Shaping a minibinder for a bacterial PAS domain

A phenylalanine stands out from a strand of the target, with leucines and an arginine nearby in the binding site. The target is a PAS fold-4 domain-containing protein from a Nitrospinota bacterium, possibly just one domain of it.

Target sequence: MNLGRLFGNGGRSRRDAEMDFAAMMDIVPAGVMFADRDLVLRYMNRTAFAWLRQLEPHLREKAERALGKPLDSFHRDPGLLRKVLSDPRNLPYRARIQVGPEAFDLFVGPVFGEDGGYLGPLVLWEQSTKKLELQRKVDELVCRERELTENIRRAAETLAIEIDKWQKET

Starting binder: MTIEEEIRLLEQAARESETLIELFEAIARIQIALVRSGRTTPESGRRFHRAAAQVVLAWLEAQSQ

Predicted complex (target, then binder):
Amino acid sequence: MNLGRLFGNGGRSRRDAEMDFAAMMDIVPAGVMFADRDLVLRYMNRTAFAWLRQLEPHLREKAERALGKPLDSFHRDPGLLRKVLSDPRNLPYRARIQVGPEAFDLFVGPVFGEDGGYLGPLVLWEQSTKKLELQRKVDELVCRERELTENIRRAAETLAIEIDKWQKET
Amino acid sequence: MTIEEEIRLLEQAARESETLIELFEAIARIQIALVRSGRTTPESGRRFHRAAAQVVLAWLEAQSQ
Repeated sequence: MNLGRLFGNGGRSRRDAEMDFAAMMDIVPAGVMFADRDLVLRYMNRTAFAWLRQLEPHLREKAERALGKPLDSFHRDPGLLRKVLSDPRNLPYRARIQVGPEAFDLFVGPVFGEDGGYLGPLVLWEQSTKKLELQRKVDELVCRERELTENIRRAAETLAIEIDKWQKET
Repeated sequence: MTIEEEIRLLEQAARESETLIELFEAIARIQIALVRSGRTTPESGRRFHRAAAQVVLAWLEAQSQ
């Protein structure tokens, strides 16, 4: 499938100043997948492939065999996903999913051809485990800064009391 | 929807989106509205795809600063 026609003219002419779709999807910091109307996986970017390889112990399919297979062949609970994605009227769709120890934020949007005809779902997924870890680290640092600020405040109060005592003795 | 309105909505989506998923969702909602209007042509479809791609690339560049 020539995905350049789905999102622009990048694959036909460089003089049209359109970036090749596959190259653009490989610089996106997320996993990208596209499936046709029968939910057969037709495209994935390098990030999506790398994540499937990492997640293989928790999936029903190996990453290198995923192309050409139905999207629900990977999932332990395929029925719900198929029902949602089979009807483009359910799109856009968002979910958070857990695969083994990893959590992902999932977006599914419709892909339309140039004439507005529906071609199938585009799946975008971002790892949310790292985002949660970073948020936890930020919270810890804020808490530590508050503790340090309070200790400095107490030290300043103690010093002011001692200065006041000294001044009154003179 | 005019070309100017389309561009304005895409630029707004880029300004308001904090994550890539939010951006793609906003773009999808604009495209769904355009398709549902029943006035899409191959030319307007190609124009939307080019504008959306440019917005995604600009957004990605801004995030990498």

The 65-residue binder meets that phenylalanine, target F107, with helix 2, while helix 3 stretches from target E114 to target M24 and V28. All structures and binding changes here are computed predictions, not measurements. Each mutant is made from, and compared with, the best design so far, called the template.

Is G45I/H49Q something I'd regret ordering?

Result: No, predicted binding improves. In helix 3, isoleucine rests against target E114, which glycine only grazed. Glutamine keeps histidine's hydrogen bond to the target F112 backbone but gives up target F7. Binder A28 and P42 gain packing, while binder T40 loses a hydrogen bond. The added packing may outweigh the losses, and this mutant becomes the template.

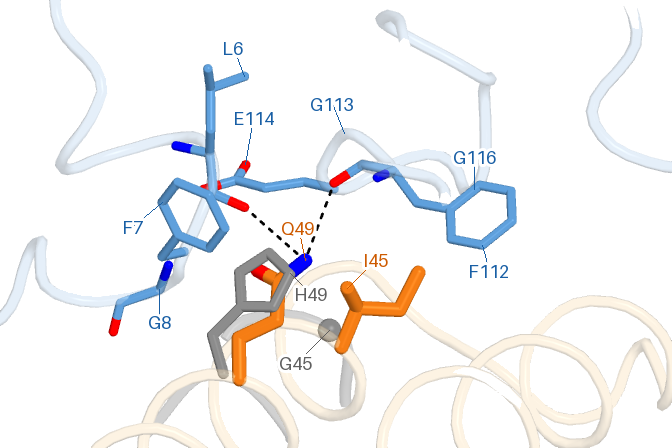
G45I/H49Q near target F7, F112 and E114, with old side chains gray, new ones orange and target residues blue. Only one of the repeated predictions is pictured each time, with dashes for its possible hydrogen bonds; the text goes by what most predictions agree on, which may be fewer bonds.

Is F24R/E25Q harmful or helpful to the complex?

Result: Very harmful, and the prediction finds no reliable binding position. In the template's helix 2, F24 lies against target F107, L122 and L124, and E25 forms a salt bridge with target R94. Putting a charge on that greasy patch while removing the bridge is a likely cause.

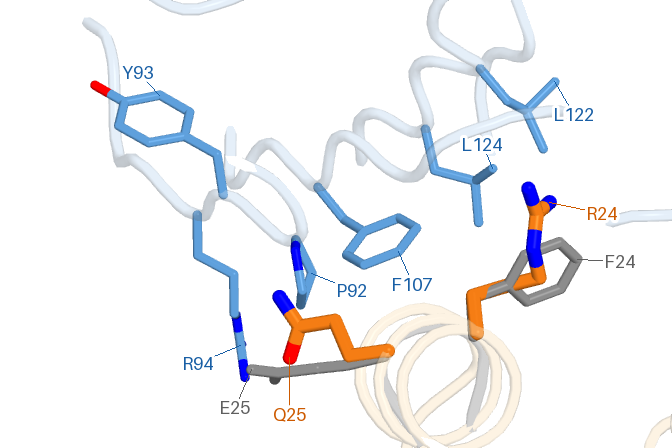
F24R/E25Q laid onto the template's pose, near target R94, F107, L122 and L124.

Does R50M/A53F push affinity up or down?

Result: Neither direction, the prediction suggests. Both helix 3 positions add hydrophobic contact: methionine reaches target F7, and phenylalanine touches target M25 as well as M24. Binder L57 loses target M24, however, which may cancel the benefit. The template stays.

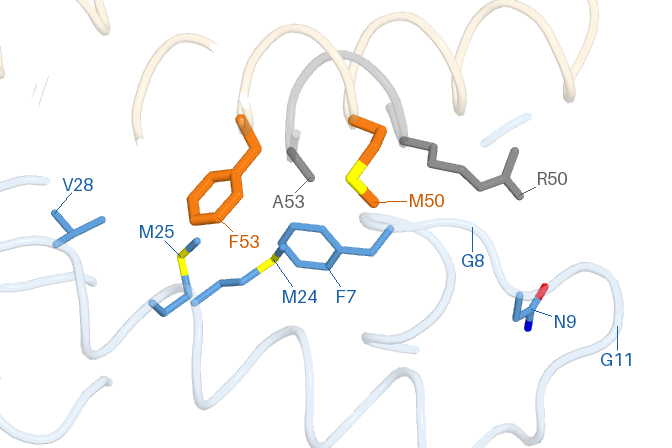
R50M/A53F with target F7, M24 and M25.

Say we engineer E22D/P42R/Q49L into the binder. Gain, loss, or no real change?

Result: No real change in predicted binding. Aspartate in helix 2 forms a salt bridge with target R94, and arginine in helix 3 forms one with target E114. Leucine meets target F21 but cannot make glutamine's hydrogen bond to the target F112 backbone. These effects may offset each other, and the template stays.

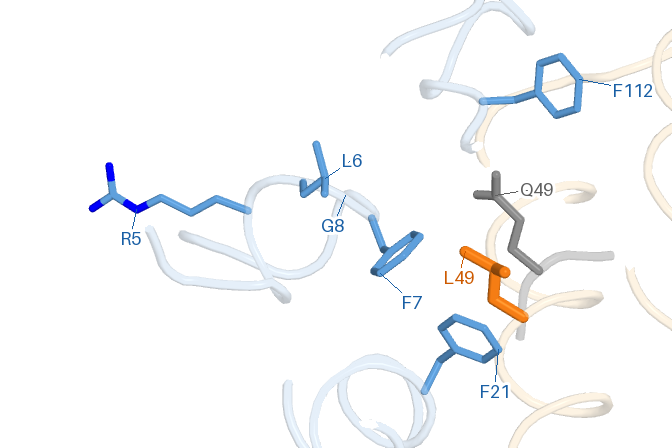
Q49L with target F7, F21 and F112.

I need a binder at least as good as the template. Does L20H/Q31F/I45K clear that bar?

Result: No, it is predicted to fall far short, with no dependable complex. In the template, L20 touches target V28 and L124, Q31 touches target F112, and I45 touches target E114. Polar histidine may suit its hydrophobic neighbors poorly, but any of the three mutations could be responsible.

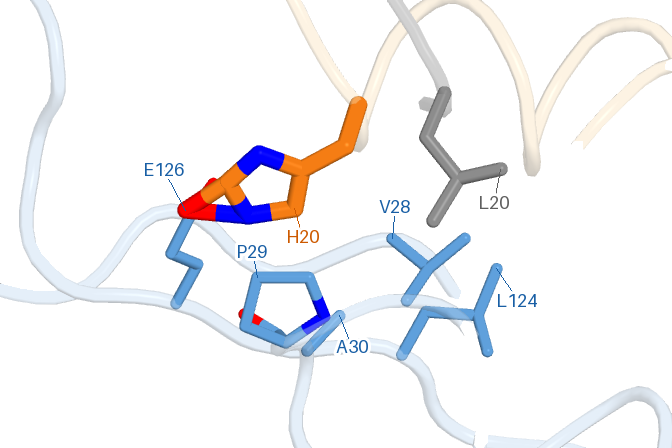
L20H with target V28, P29 and L124.

I21Y/Q31K: keep or toss?

Result: Toss; predicted binding is far worse, and the binder's placement becomes uncertain. The template's I21 fits among target R94, D105, F107 and E126, where tyrosine may be too bulky. Farther along helix 2, lysine would bring a charge beside the ring of target F112.

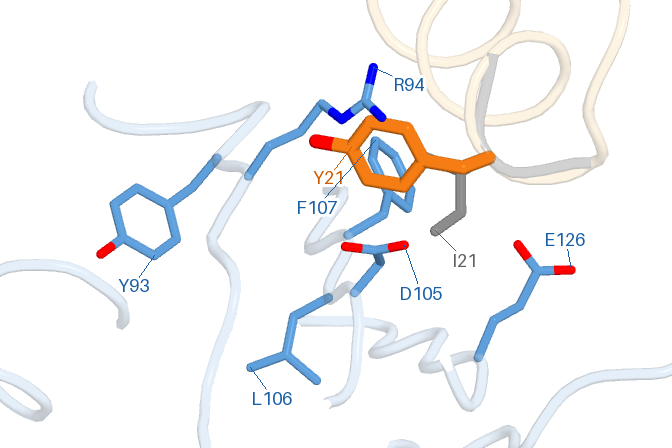
I21Y laid onto the template's pose, near target R94, D105, F107 and E126.

Would I regret ordering I32V/P42A/L60M?

Result: Probably; predicted binding gets much worse, and no convincing arrangement emerges. The template uses I32 against target P110 and F112, P42 against target E114, and L60 against target V28 and P29. Shortening two side chains and reshaping another may loosen packing at several places at once, mild as each swap looks.

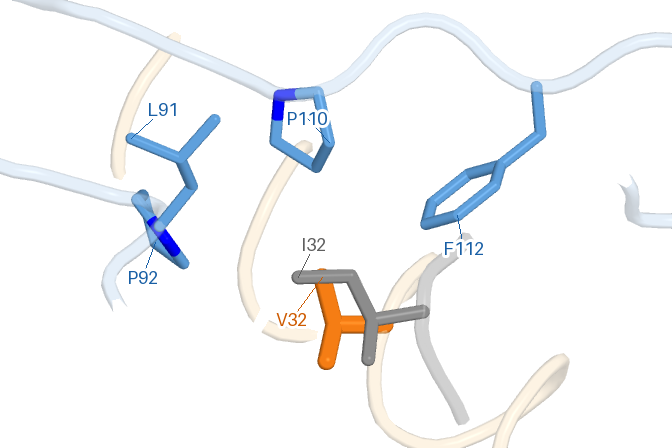
I32V with target P92, P110 and F112.

Does E25R/Q31I harm or help the complex?

Result: It harms it greatly in the prediction, leaving no trustworthy pose. Binder E25 normally pairs with target R94, so arginine would plausibly turn attraction into repulsion. Isoleucine also replaces the glutamine against target F112, and the two effects cannot be separated.

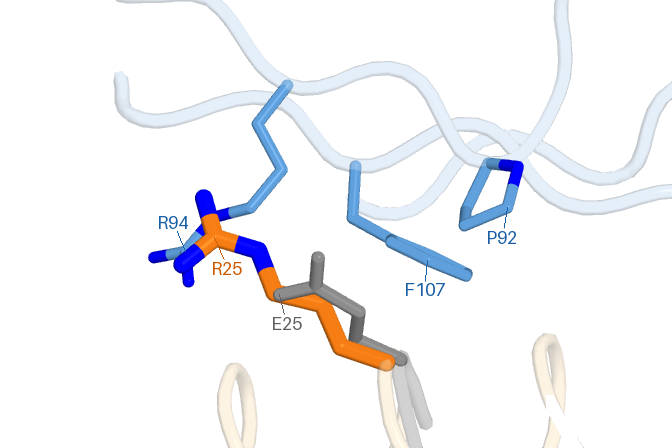
E25R laid onto the template's pose, near target P92, R94 and F107.

Which way does E25F/R29Q/R36L move affinity, up or down?

Result: Far down, as modelled, and the binder sits differently. Binder position 25 trades its salt bridge with target R94 for a patch including target L122 and L124. Glutamine leaves target P92 for the P110 backbone, and leucine reaches target F34 and L119. A greasier helix 2 may favor this other arrangement, but new contacts need not mean a better interface.

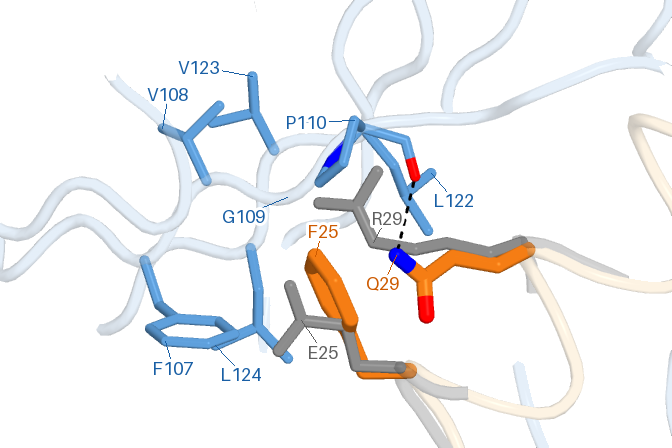
E25F/R29Q near target F107, P110, L122 and L124, with the old binder laid onto the new pose.

Say we introduce E22D/Q49Y. Gain, loss, or no real change?

Result: A predicted gain, and this becomes the template. Aspartate forms a salt bridge with target R94, which glutamate only brushed. Tyrosine keeps the hydrogen bond to the target F112 backbone and adds packing against target F7 and F21. E22D also appeared in the neutral mutant with Q49L, which suggests, without proving, that tyrosine helps by combining packing and hydrogen bonding.

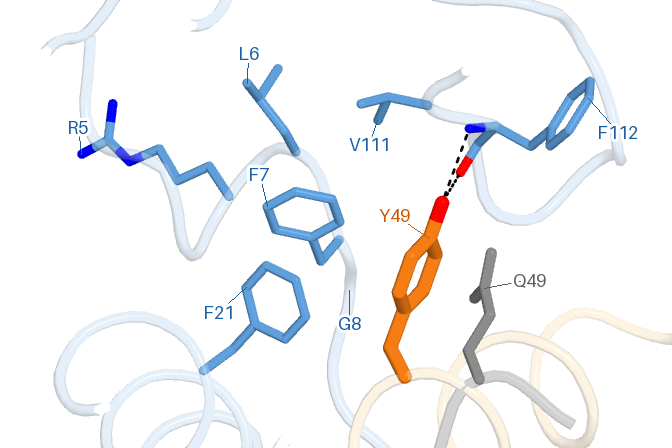
Q49Y with target F7, F21 and F112.

I need to at least match the template. Does I3L/R8A/T40H manage that?

Result: Yes, it roughly matches it in predicted binding. Binder positions 3 and 8, in helix 1, have no lasting target contact before or after. The loop histidine gains a hydrogen bond to the target D115 backbone and touches target G116, with no evident benefit. The template stays.

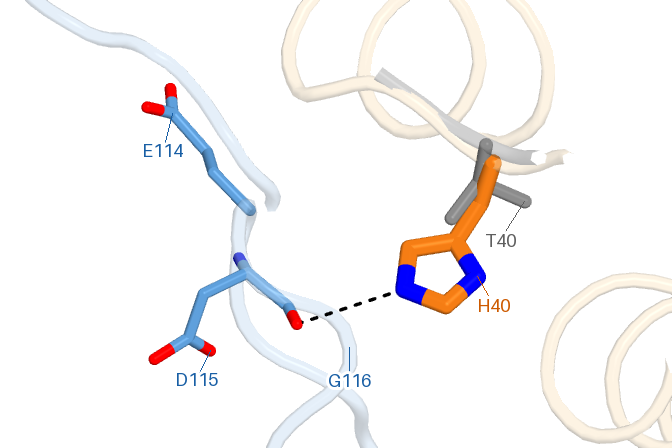
T40H with target E114, D115 and G116.

I21A/Q31R/V56I: keep or toss?

Result: Toss; computed binding worsens sharply. Alanine gives up isoleucine's packing around target F107, leaving a backbone hydrogen bond to target R94. Arginine only skims target F112, and binder position 56 loses target M24. Thinner packing along both helices probably explains the drop.

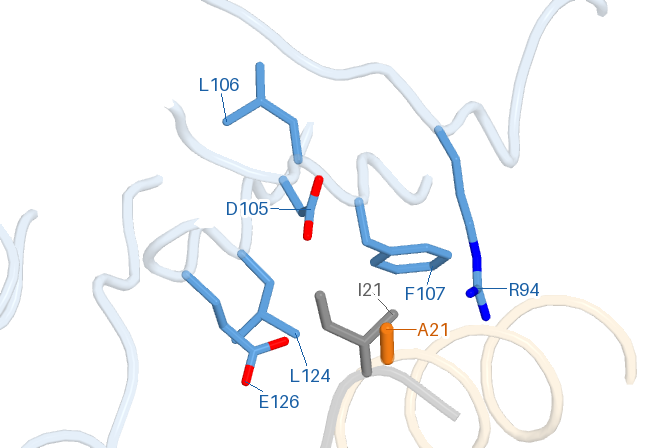
I21A with target R94, D105, F107 and E126.

Is T40H/A62R an order I'd regret?

Result: Not really; predicted binding is about the same. Histidine again reaches target D115 and G116, where threonine had no steady contact, and binder position 62 in helix 3 stays off the target. Neither mutation is carried forward from this mutant.

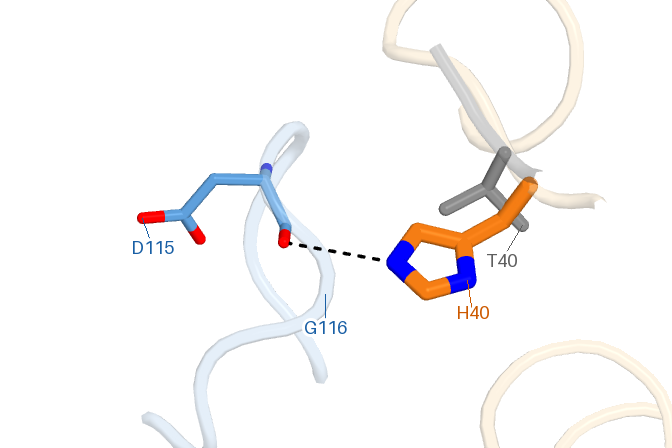
T40H with target D115 and G116.

Is Q31R/A53K harmful or helpful to the complex?

Result: Strongly harmful, by prediction. Lysine in helix 3 gains a salt bridge with target D20 but loses alanine's contact with target F21. Arginine again fails to settle against target F112, and binder V35 and I45 lose contacts with the adjoining target loop. The new bridge apparently cannot repay the lost packing.

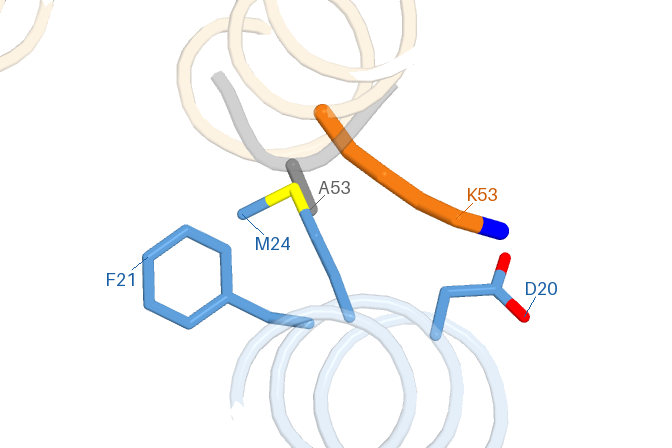
A53K with target D20, F21 and M24.

Would you expect F24Y/A28K to push affinity up or down?

Result: Down, by a large predicted margin. Tyrosine keeps target F107 and L124 but exchanges target M24 and M25 for F21 and L122. Lysine stays on target F107 and adds bonds to target E18 and the P110 backbone, while binder E25, A53 and L57 each lose some packing. Fitting polar groups into this hydrophobic center may cost more than the new bonds return.

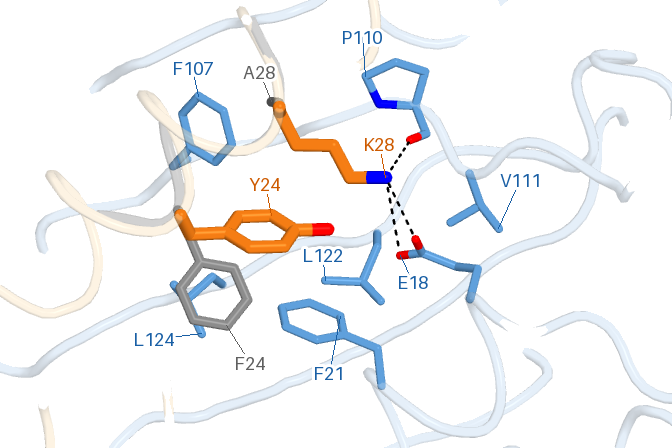
F24Y/A28K with target E18, F21, F107 and P110.

Say we build in L34Y/T40H/Q54R. Gain, loss, or no real change?

Result: Gain, according to the prediction, and this becomes the template. The contacts do not explain why. Neither tyrosine in helix 2 nor arginine in helix 3 steadily touches the target, and histidine only brushes the loop around target D115. Elsewhere, binder F24 swaps target M25 for L122.

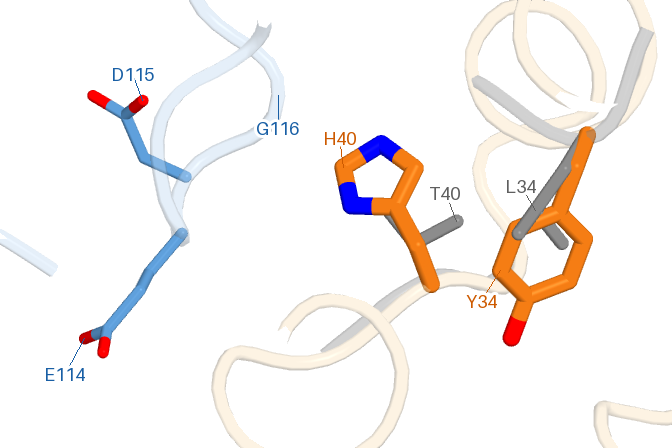
L34Y/T40H with target E114, D115 and G116.

The bar is again the template. Does F24M/A53V/V56S clear it?

Result: No, its predicted binding falls short. Methionine holds target F107 and L124 but loses phenylalanine's contacts with target M24 and L122. In helix 3, valine adds target D20, and serine still touches target M24, though with less hydrophobic surface. Reduced coverage of the greasy patch is a plausible cause.

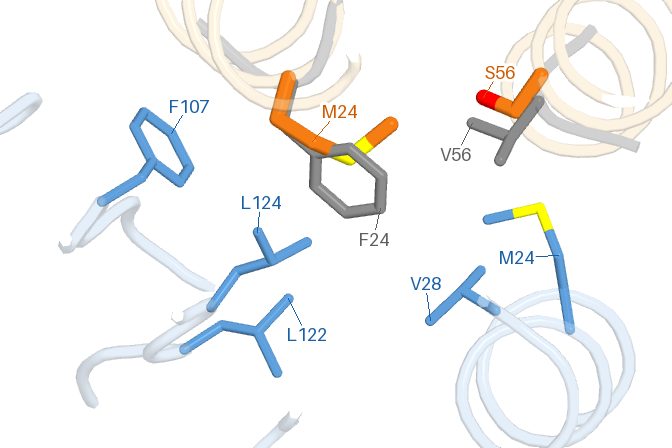
F24M/V56S with target M24, F107, L122 and L124.

Q31E/T41P: keep or toss?

Result: Toss; modelled binding is much worse, and the binder shifts. Glutamate still lies against target F112, but binder P42 and R46 lose their packing with target E114, which the loop threonine also used to graze. Either a charge beside the aromatic ring or a loop stiffened by proline could be responsible.

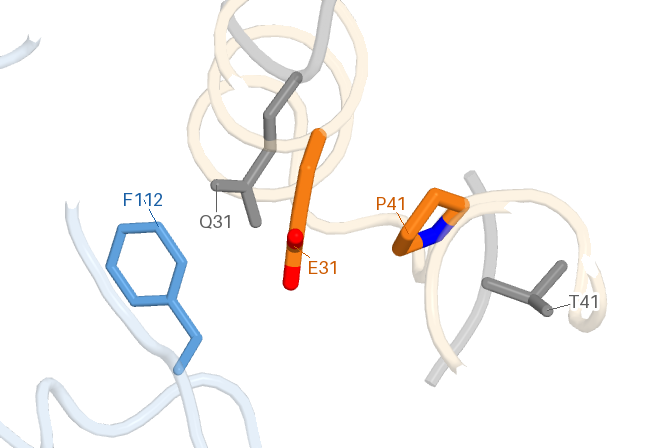
Q31E/T41P with target F112, the old binder laid onto the new pose.

Would ordering I21W/F24M be cause for regret?

Result: Probably; predicted binding gets worse. Tryptophan keeps isoleucine's partners and adds target L124 and W125, but binder L20 loses target L124. Methionine again misses target M24 and L122. Extra bulk nearby seems not to replace the phenylalanine ring.

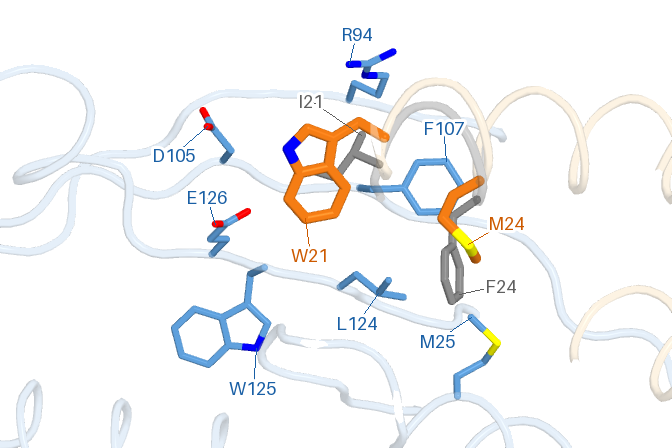
I21W/F24M with target R94, F107, L124 and W125.

The best design overall is the template established by L34Y/T40H/Q54R. It differs from the start by E22D/L34Y/T40H/G45I/H49Y/Q54R and is predicted to bind far better, with a confidently modelled interface.

Final binder: MTIEEEIRLLEQAARESETLIDLFEAIARIQIAYVRSGRHTPESIRRFYRAAARVVLAWLEAQSQ

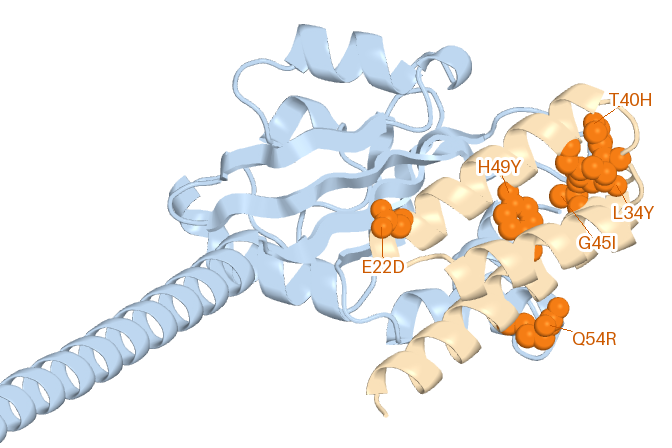
The whole final complex, with the target pale blue, the binder pale orange and side chains changed from the start as orange spheres.

The predictions favor a hydrophobic center on binder helix 2: phenylalanine at 24 against target M24, F107, L122 and L124, with L20 and I21 alongside and I32 against target P110 and F112. They also favor acidic residues at binder 22 and 25 facing target R94, and neutral glutamine at binder 31 against target F112. Every mutant altering binder 21, 24, 25 or 31 fares worse, although mutations always come in groups, so individual roles remain inferences.

On binder helix 3, the predictions favor isoleucine at 45 against target G113 and E114, and tyrosine at 49, which packs against target L6 and F21 while hydrogen bonding to the target F112 backbone. Nonpolar binder A53, V56, L57 and L60 cover the stretch from target F21 to P29. For predicted binding, avoid charges in the hydrophobic center, smaller side chains at the main packing positions, and extra salt bridges bought at the expense of existing packing.